Molecular recognition of SixA by a nanobody

SixA is a bacterial phosphohistidine phosphatase.

Target sequence: MKKLHLIRHAKSSWADSAIADIDRPLNQRGLAACKIMAPQIVKAGCRFEAVFCSPALRAQSTIEQINQALSPQNITWQVDPDLYTFEAQALLRWCHRLNDDLSEVVIVGHNNALTDLINQLGDQPIENLPTCGYAQLAFSGSTWQSLKANSGELVSFLKPKMFN

The binding site combined a loop-rich stretch from D16 to L26 with a helical face carrying L57, Q60, S61, E64 and Q65, bordered by P55, W77 and V79. It offered nonpolar patches alongside the acidic side chains of D23 and E64.

The binder was a 117-residue nanobody, numbered sequentially along its chain rather than by an antibody scheme.

Starting sequence: QVQLVESGGGLVQPGGSLRLSCAASRSISSIFAMGWYRQAPGKERESVASHFFRGGTIYADSVKGRFTISRDNAKNTVYLQMNSLKPEDTAVYYCTTYDDDTAEISWGQGTQVTVSS

All structures and binding effects described here were predicted computationally, and none was measured. Each trial was compared with the parent sequence, meaning the best design up to that point.

Trial 1. Carrying I to W at position 105 in CDR3, the modelled complex appeared about as stable as that of the parent sequence. The isoleucine had rested against target I19 and P25. Tryptophan kept I19, exchanged P25 for D23 and L57, and hydrogen-bonded to the D23 backbone. Elsewhere, hydrogen bonds to target D16, Q28 and Q65 disappeared, possibly cancelling the gain. The substitution was not retained.

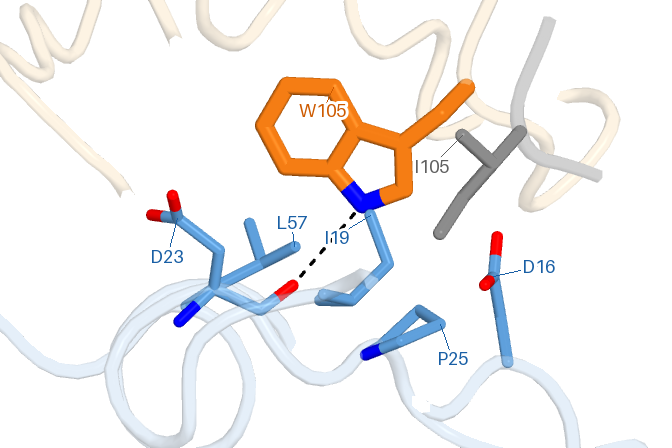
I to W at position 105 near target I19, D23, P25 and L57, with the old side chain gray, the new one orange and target residues blue. Throughout, dashed lines are the polar contacts of just the one model drawn; only those that persist from model to model count as bonds in the text.

Trial 2. For S to V at position 50 and F to S at position 52 in CDR2, with Y to T at position 98 in CDR3, predicted binding was far lower. In the parent sequence, S50 hydrogen-bonded to target D23, F52 lay against L57 and Q60, and Y98 touched P25, L57 and the L26 backbone. The variant could not be placed reliably and was discarded. Losing a hydroxyl beside D23 and the rings around L57 may have been responsible, but the effects were inseparable.

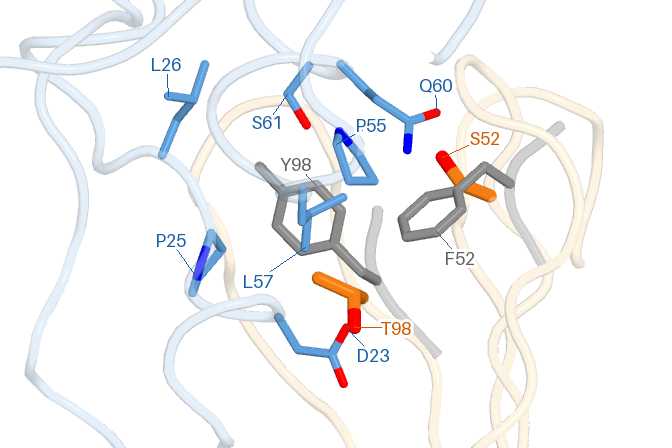
Y to T at position 98 and F to S at position 52, laid onto the parent pose near target D23, P25, L57 and Q60.

Trial 3. With F to Y at position 32 in CDR1, affinity was expected to decrease. The phenylalanine had fitted against target L57, Q60, S61 and E64. No dependable pose emerged for tyrosine, so crowding by its added hydroxyl was only a possible explanation. The parent sequence stood.

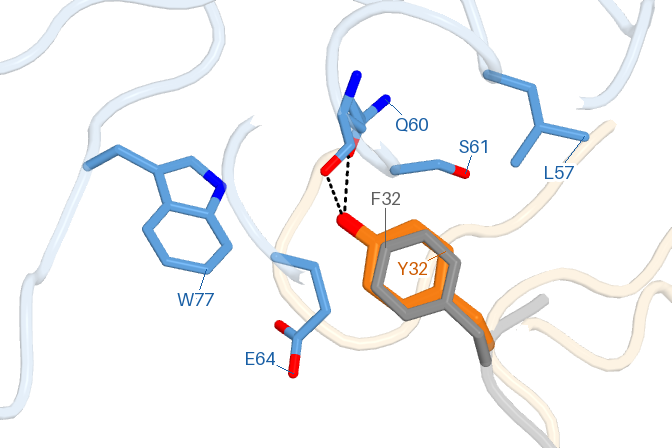
F to Y at position 32 beside target L57, Q60, S61 and E64.

Trial 4. Once S to N at position 50 was introduced, the nanobody was predicted to bind more loosely. Serine had hydrogen-bonded to target D23. Asparagine can also donate hydrogen bonds, but its geometry may have suited this carboxylate less well. The pose was too uncertain to tell, and serine stayed.

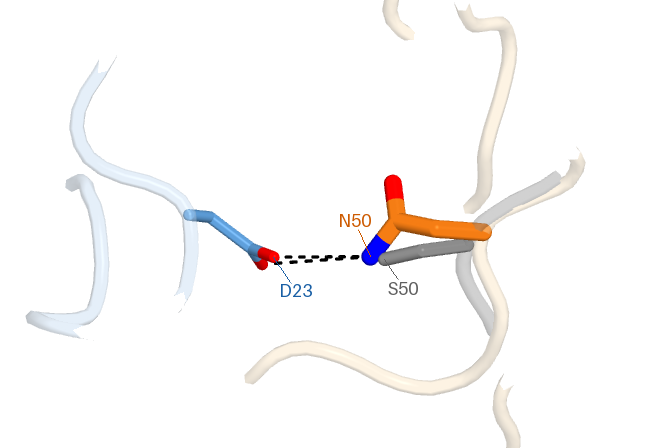
S to N at position 50 beside target D23.

Trial 5. The predicted consequence of G to Q at position 55 in CDR2 was greatly weakened binding. The glycine had only grazed target Q60 and V79, and the variant had no trustworthy pose. The loop may have needed a backbone conformation accessible to glycine, or lacked room for a side chain. Glycine was kept.

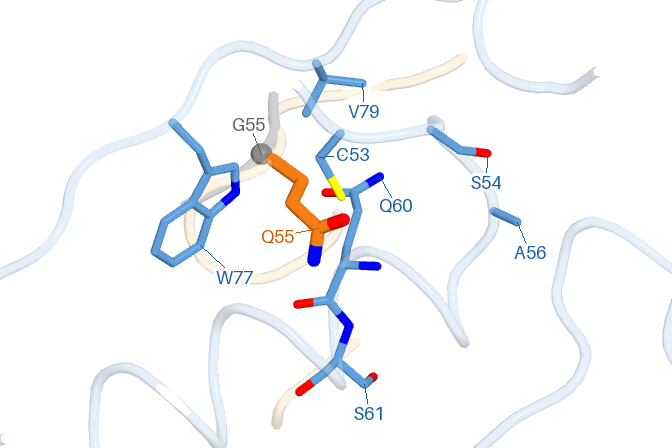
G to Q at position 55, laid onto the parent pose near target Q60, W77 and V79.

Trial 6. Carrying F to Y at position 32, F to T at position 52 and T to W at position 102 in CDR3, the modelled complex appeared far less stable. Both phenylalanines had contacted target L57 and Q60, while the T102 backbone bonded to Q28. No reliable arrangement was found. Y32 had already been unfavorable alone, and the other substitutions probably added to the cost. None was retained.

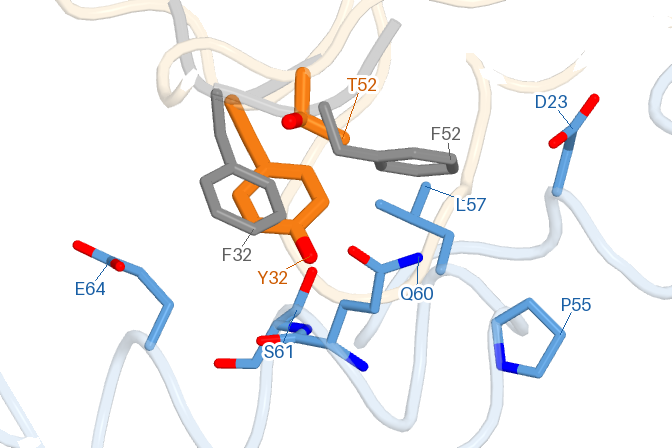
F to Y at position 32 and F to T at position 52, laid onto the parent pose near target L57, Q60, S61 and E64.

Trial 7. For F to L at position 32, F to Y at position 52 and D to N at position 100 in CDR3, predicted binding was far higher. The smaller L32 maintained contact with target L57, Q60 and S61. Y52 preserved the ring's packing and added a hydrogen bond to D23. D100 had placed a negative charge near target E64, whereas neutral N100 packed against E64 and bonded to S61, keeping the backbone bond to Q65 but losing the side-chain one. Binder Y98 also engaged S61. Relief of repulsion plausibly helped, although this trial isolated no single substitution. The variant became the parent sequence.

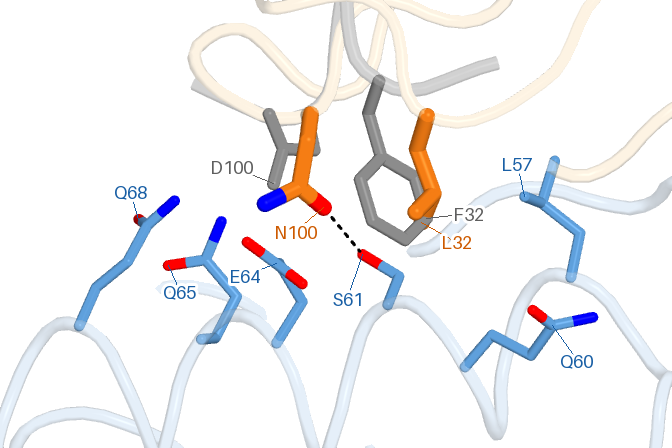
D to N at position 100 and F to L at position 32 beside target L57, S61, E64 and Q65.

Trial 8. With Y to L at position 52, N to F at position 100 and D to S at position 101, affinity was expected to fall sharply. L52 touched target Q60 but lost L57 and the bond to D23. F100 lay against E64 and Q65 but could not hydrogen-bond to S61. Position 101 in CDR3 remained peripheral. Replacing polar partners with nonpolar side chains probably contributed, and the set was rejected.

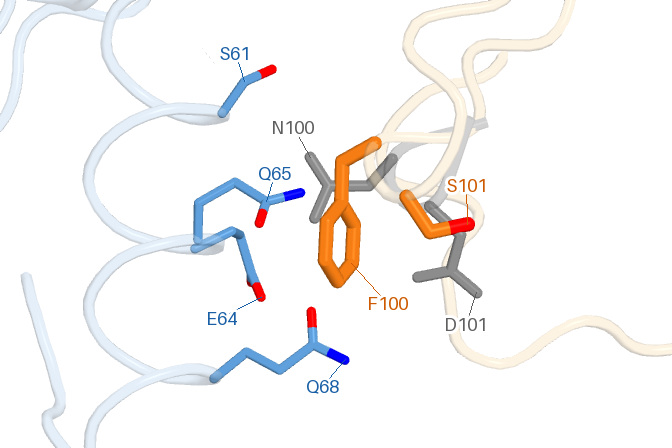
N to F at position 100 and D to S at position 101 near target S61, E64, Q65 and Q68.

Trial 9. Once I to T at position 105 was introduced, the nanobody was predicted to bind more loosely. Threonine still touched target I19 but no longer P25, and binder W107 lost its packing against D16 and I19. The smaller, more polar side chain apparently covered this nonpolar patch less well. Isoleucine stayed.

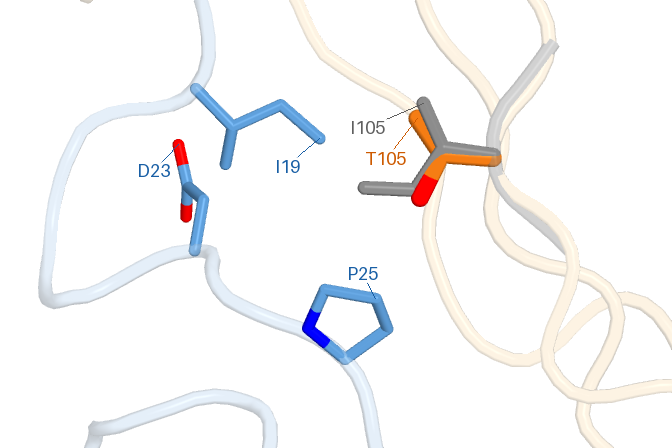
I to T at position 105 beside target I19, D23 and P25.

Trial 10. The predicted consequence of L to W at position 32, I to V at position 58 in CDR2 and A to Y at position 103 in CDR3 was greatly weakened binding. W32 touched target E64 instead of L57, Q60 and S61, while V58 largely withdrew from P55. Y103 added Q28 to the existing L31 contact. Binder Y98 and N100 both lost their bonds to S61. Bulk at position 32 may have disturbed the fit, though blame could not be assigned individually. The parent sequence stood.

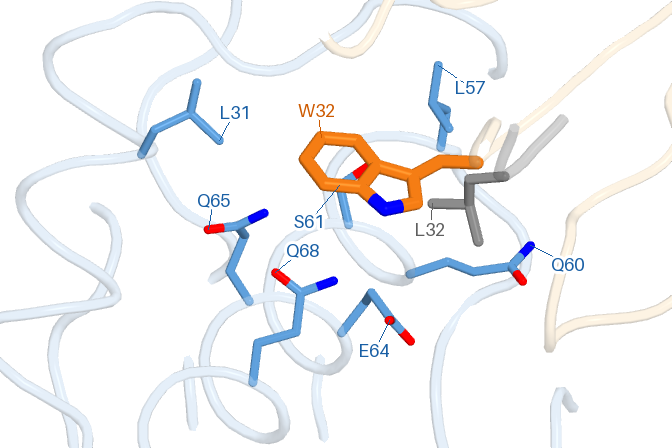
L to W at position 32 beside target L57, Q60, S61 and E64.

Trial 11. Carrying G to Y at position 56 in CDR2, the modelled complex appeared more stable. Glycine had made no persistent contact, whereas tyrosine lay against target P55 and V79. Covering these nonpolar side chains evidently outweighed losing the bond from binder S50 to D23 and the packing of W107 against D16. The variant became the parent sequence.

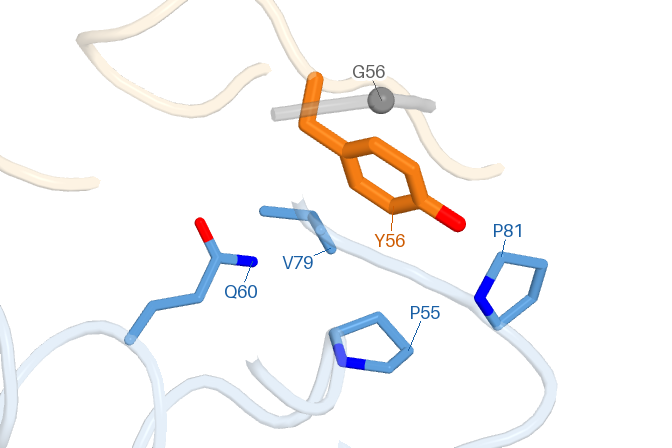
G to Y at position 56 beside target P55, V79 and P81.

Trial 12. For R to M at position 54 in CDR2, Y to I at position 98 and N to S at position 100, predicted binding was roughly steady. M54 gave up the salt bridge to target E64 and the contact with W77. I98 kept P25 but lost L57 and S61, and S100 made no lasting contact. Binder S50 regained its bond to D23, and Y52 bonded to the I22 backbone. These gains did not clearly explain how so much loss was tolerated. The substitutions were not carried forward.

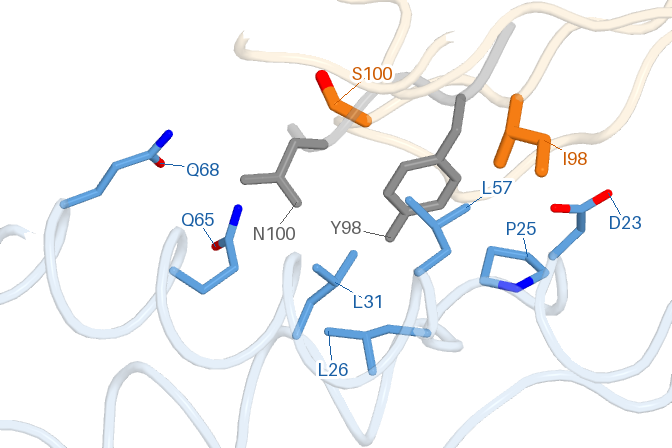
Y to I at position 98 and N to S at position 100 near target P25, L57 and Q65.

Trial 13. With S to R at position 50, affinity was expected to increase. Serine had only brushed target D23 in the parent sequence, whereas arginine packed against it and formed a salt bridge. Binder S47 also bonded to D23, while Y52 switched its hydrogen bond from D23 to the L57 backbone. Reach and positive charge probably supplied what asparagine had lacked. The variant became the parent sequence.

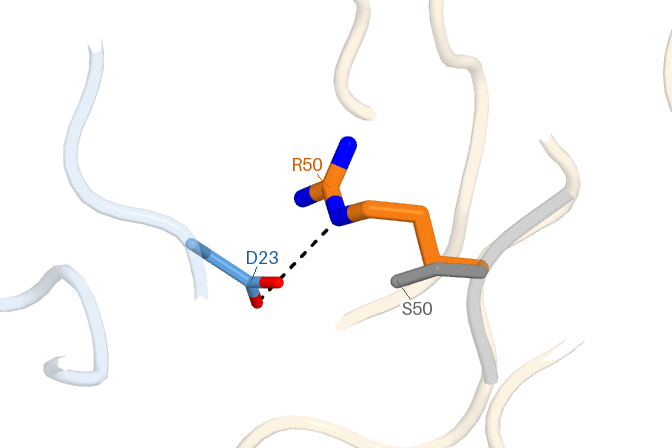
S to R at position 50 beside target D23.

Trial 14. Once N to D at position 100 restored the original residue, the nanobody was predicted to bind more loosely. Aspartate bonded to target Q65 through both backbone and side chain, but positions 100 and 98 lost their bonds to S61. Renewed negative charge near E64 was a likely cause, supporting a contribution from asparagine in trial 7. N100 was kept.

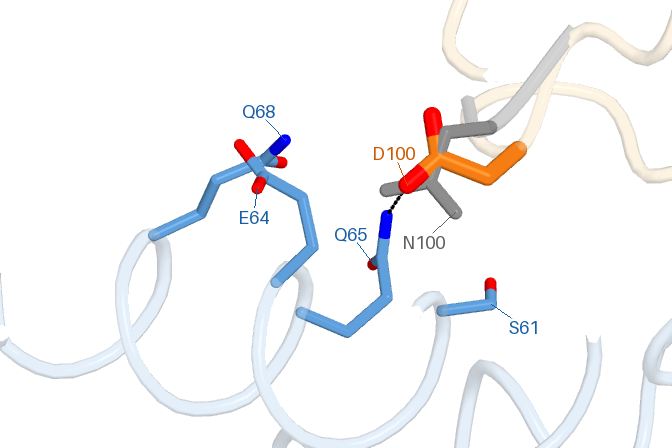
N to D at position 100 beside target S61, E64 and Q65.

Trial 15. The predicted consequence of Y to W at position 56 was weakened binding. Tryptophan contacted target P55 and V79 just as tyrosine had. Binder Y52 lost its bond to the L57 backbone, while N100 gained one to Q65. The larger ring may have shifted CDR2, but the contacts gave no firm explanation. Tyrosine stayed.

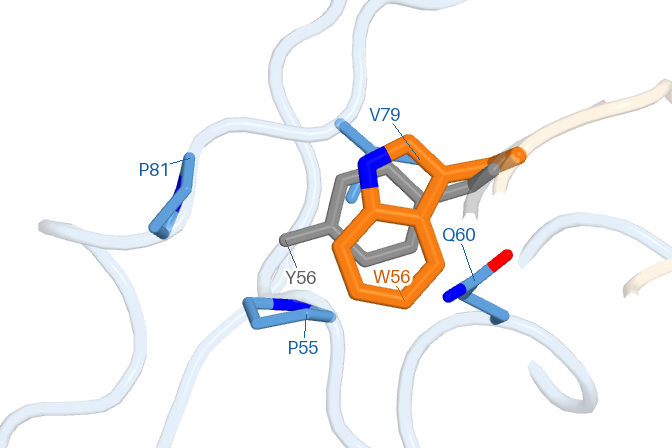
Y to W at position 56 beside target P55, V79 and P81.

The best design overall came from trial 13. It carried L32, R50, Y52, Y56 and N100, had a confidently modelled interface, and was predicted to bind far better than the starting nanobody.

Final sequence: QVQLVESGGGLVQPGGSLRLSCAASRSISSILAMGWYRQAPGKERESVARHYFRGYTIYADSVKGRFTISRDNAKNTVYLQMNSLKPEDTAVYYCTTYDNDTAEISWGQGTQVTVSS

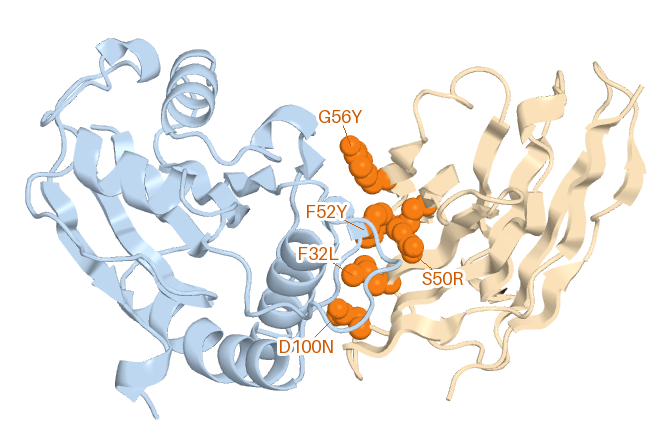
The whole final complex, with the target pale blue, the binder pale orange and side chains differing from the start shown as orange spheres.

The predictions favored a binder that respected the acidic character of SixA: arginine at position 50 to pair with target D23, supported by framework Y37 and S47, and neutral asparagine at position 100 to bond with S61 near E64. For packing, they favored tyrosine at position 56 over target P55 and V79, and a sizeable hydrophobic residue at position 105 against I19. Leucine at position 32 and tyrosine at position 52 suited the helical face, although they were only introduced together with N100. Binder R54 and Y98 also contacted this face, but could be replaced along with N100 at little predicted cost.

The predictions disfavored aspartate at position 100, asparagine at 50, glutamine in place of G55, threonine at 105 and tryptophan at 56. Every variant with a ring larger than phenylalanine at position 32, or no ring at position 52, also fared worse, though most carried other substitutions.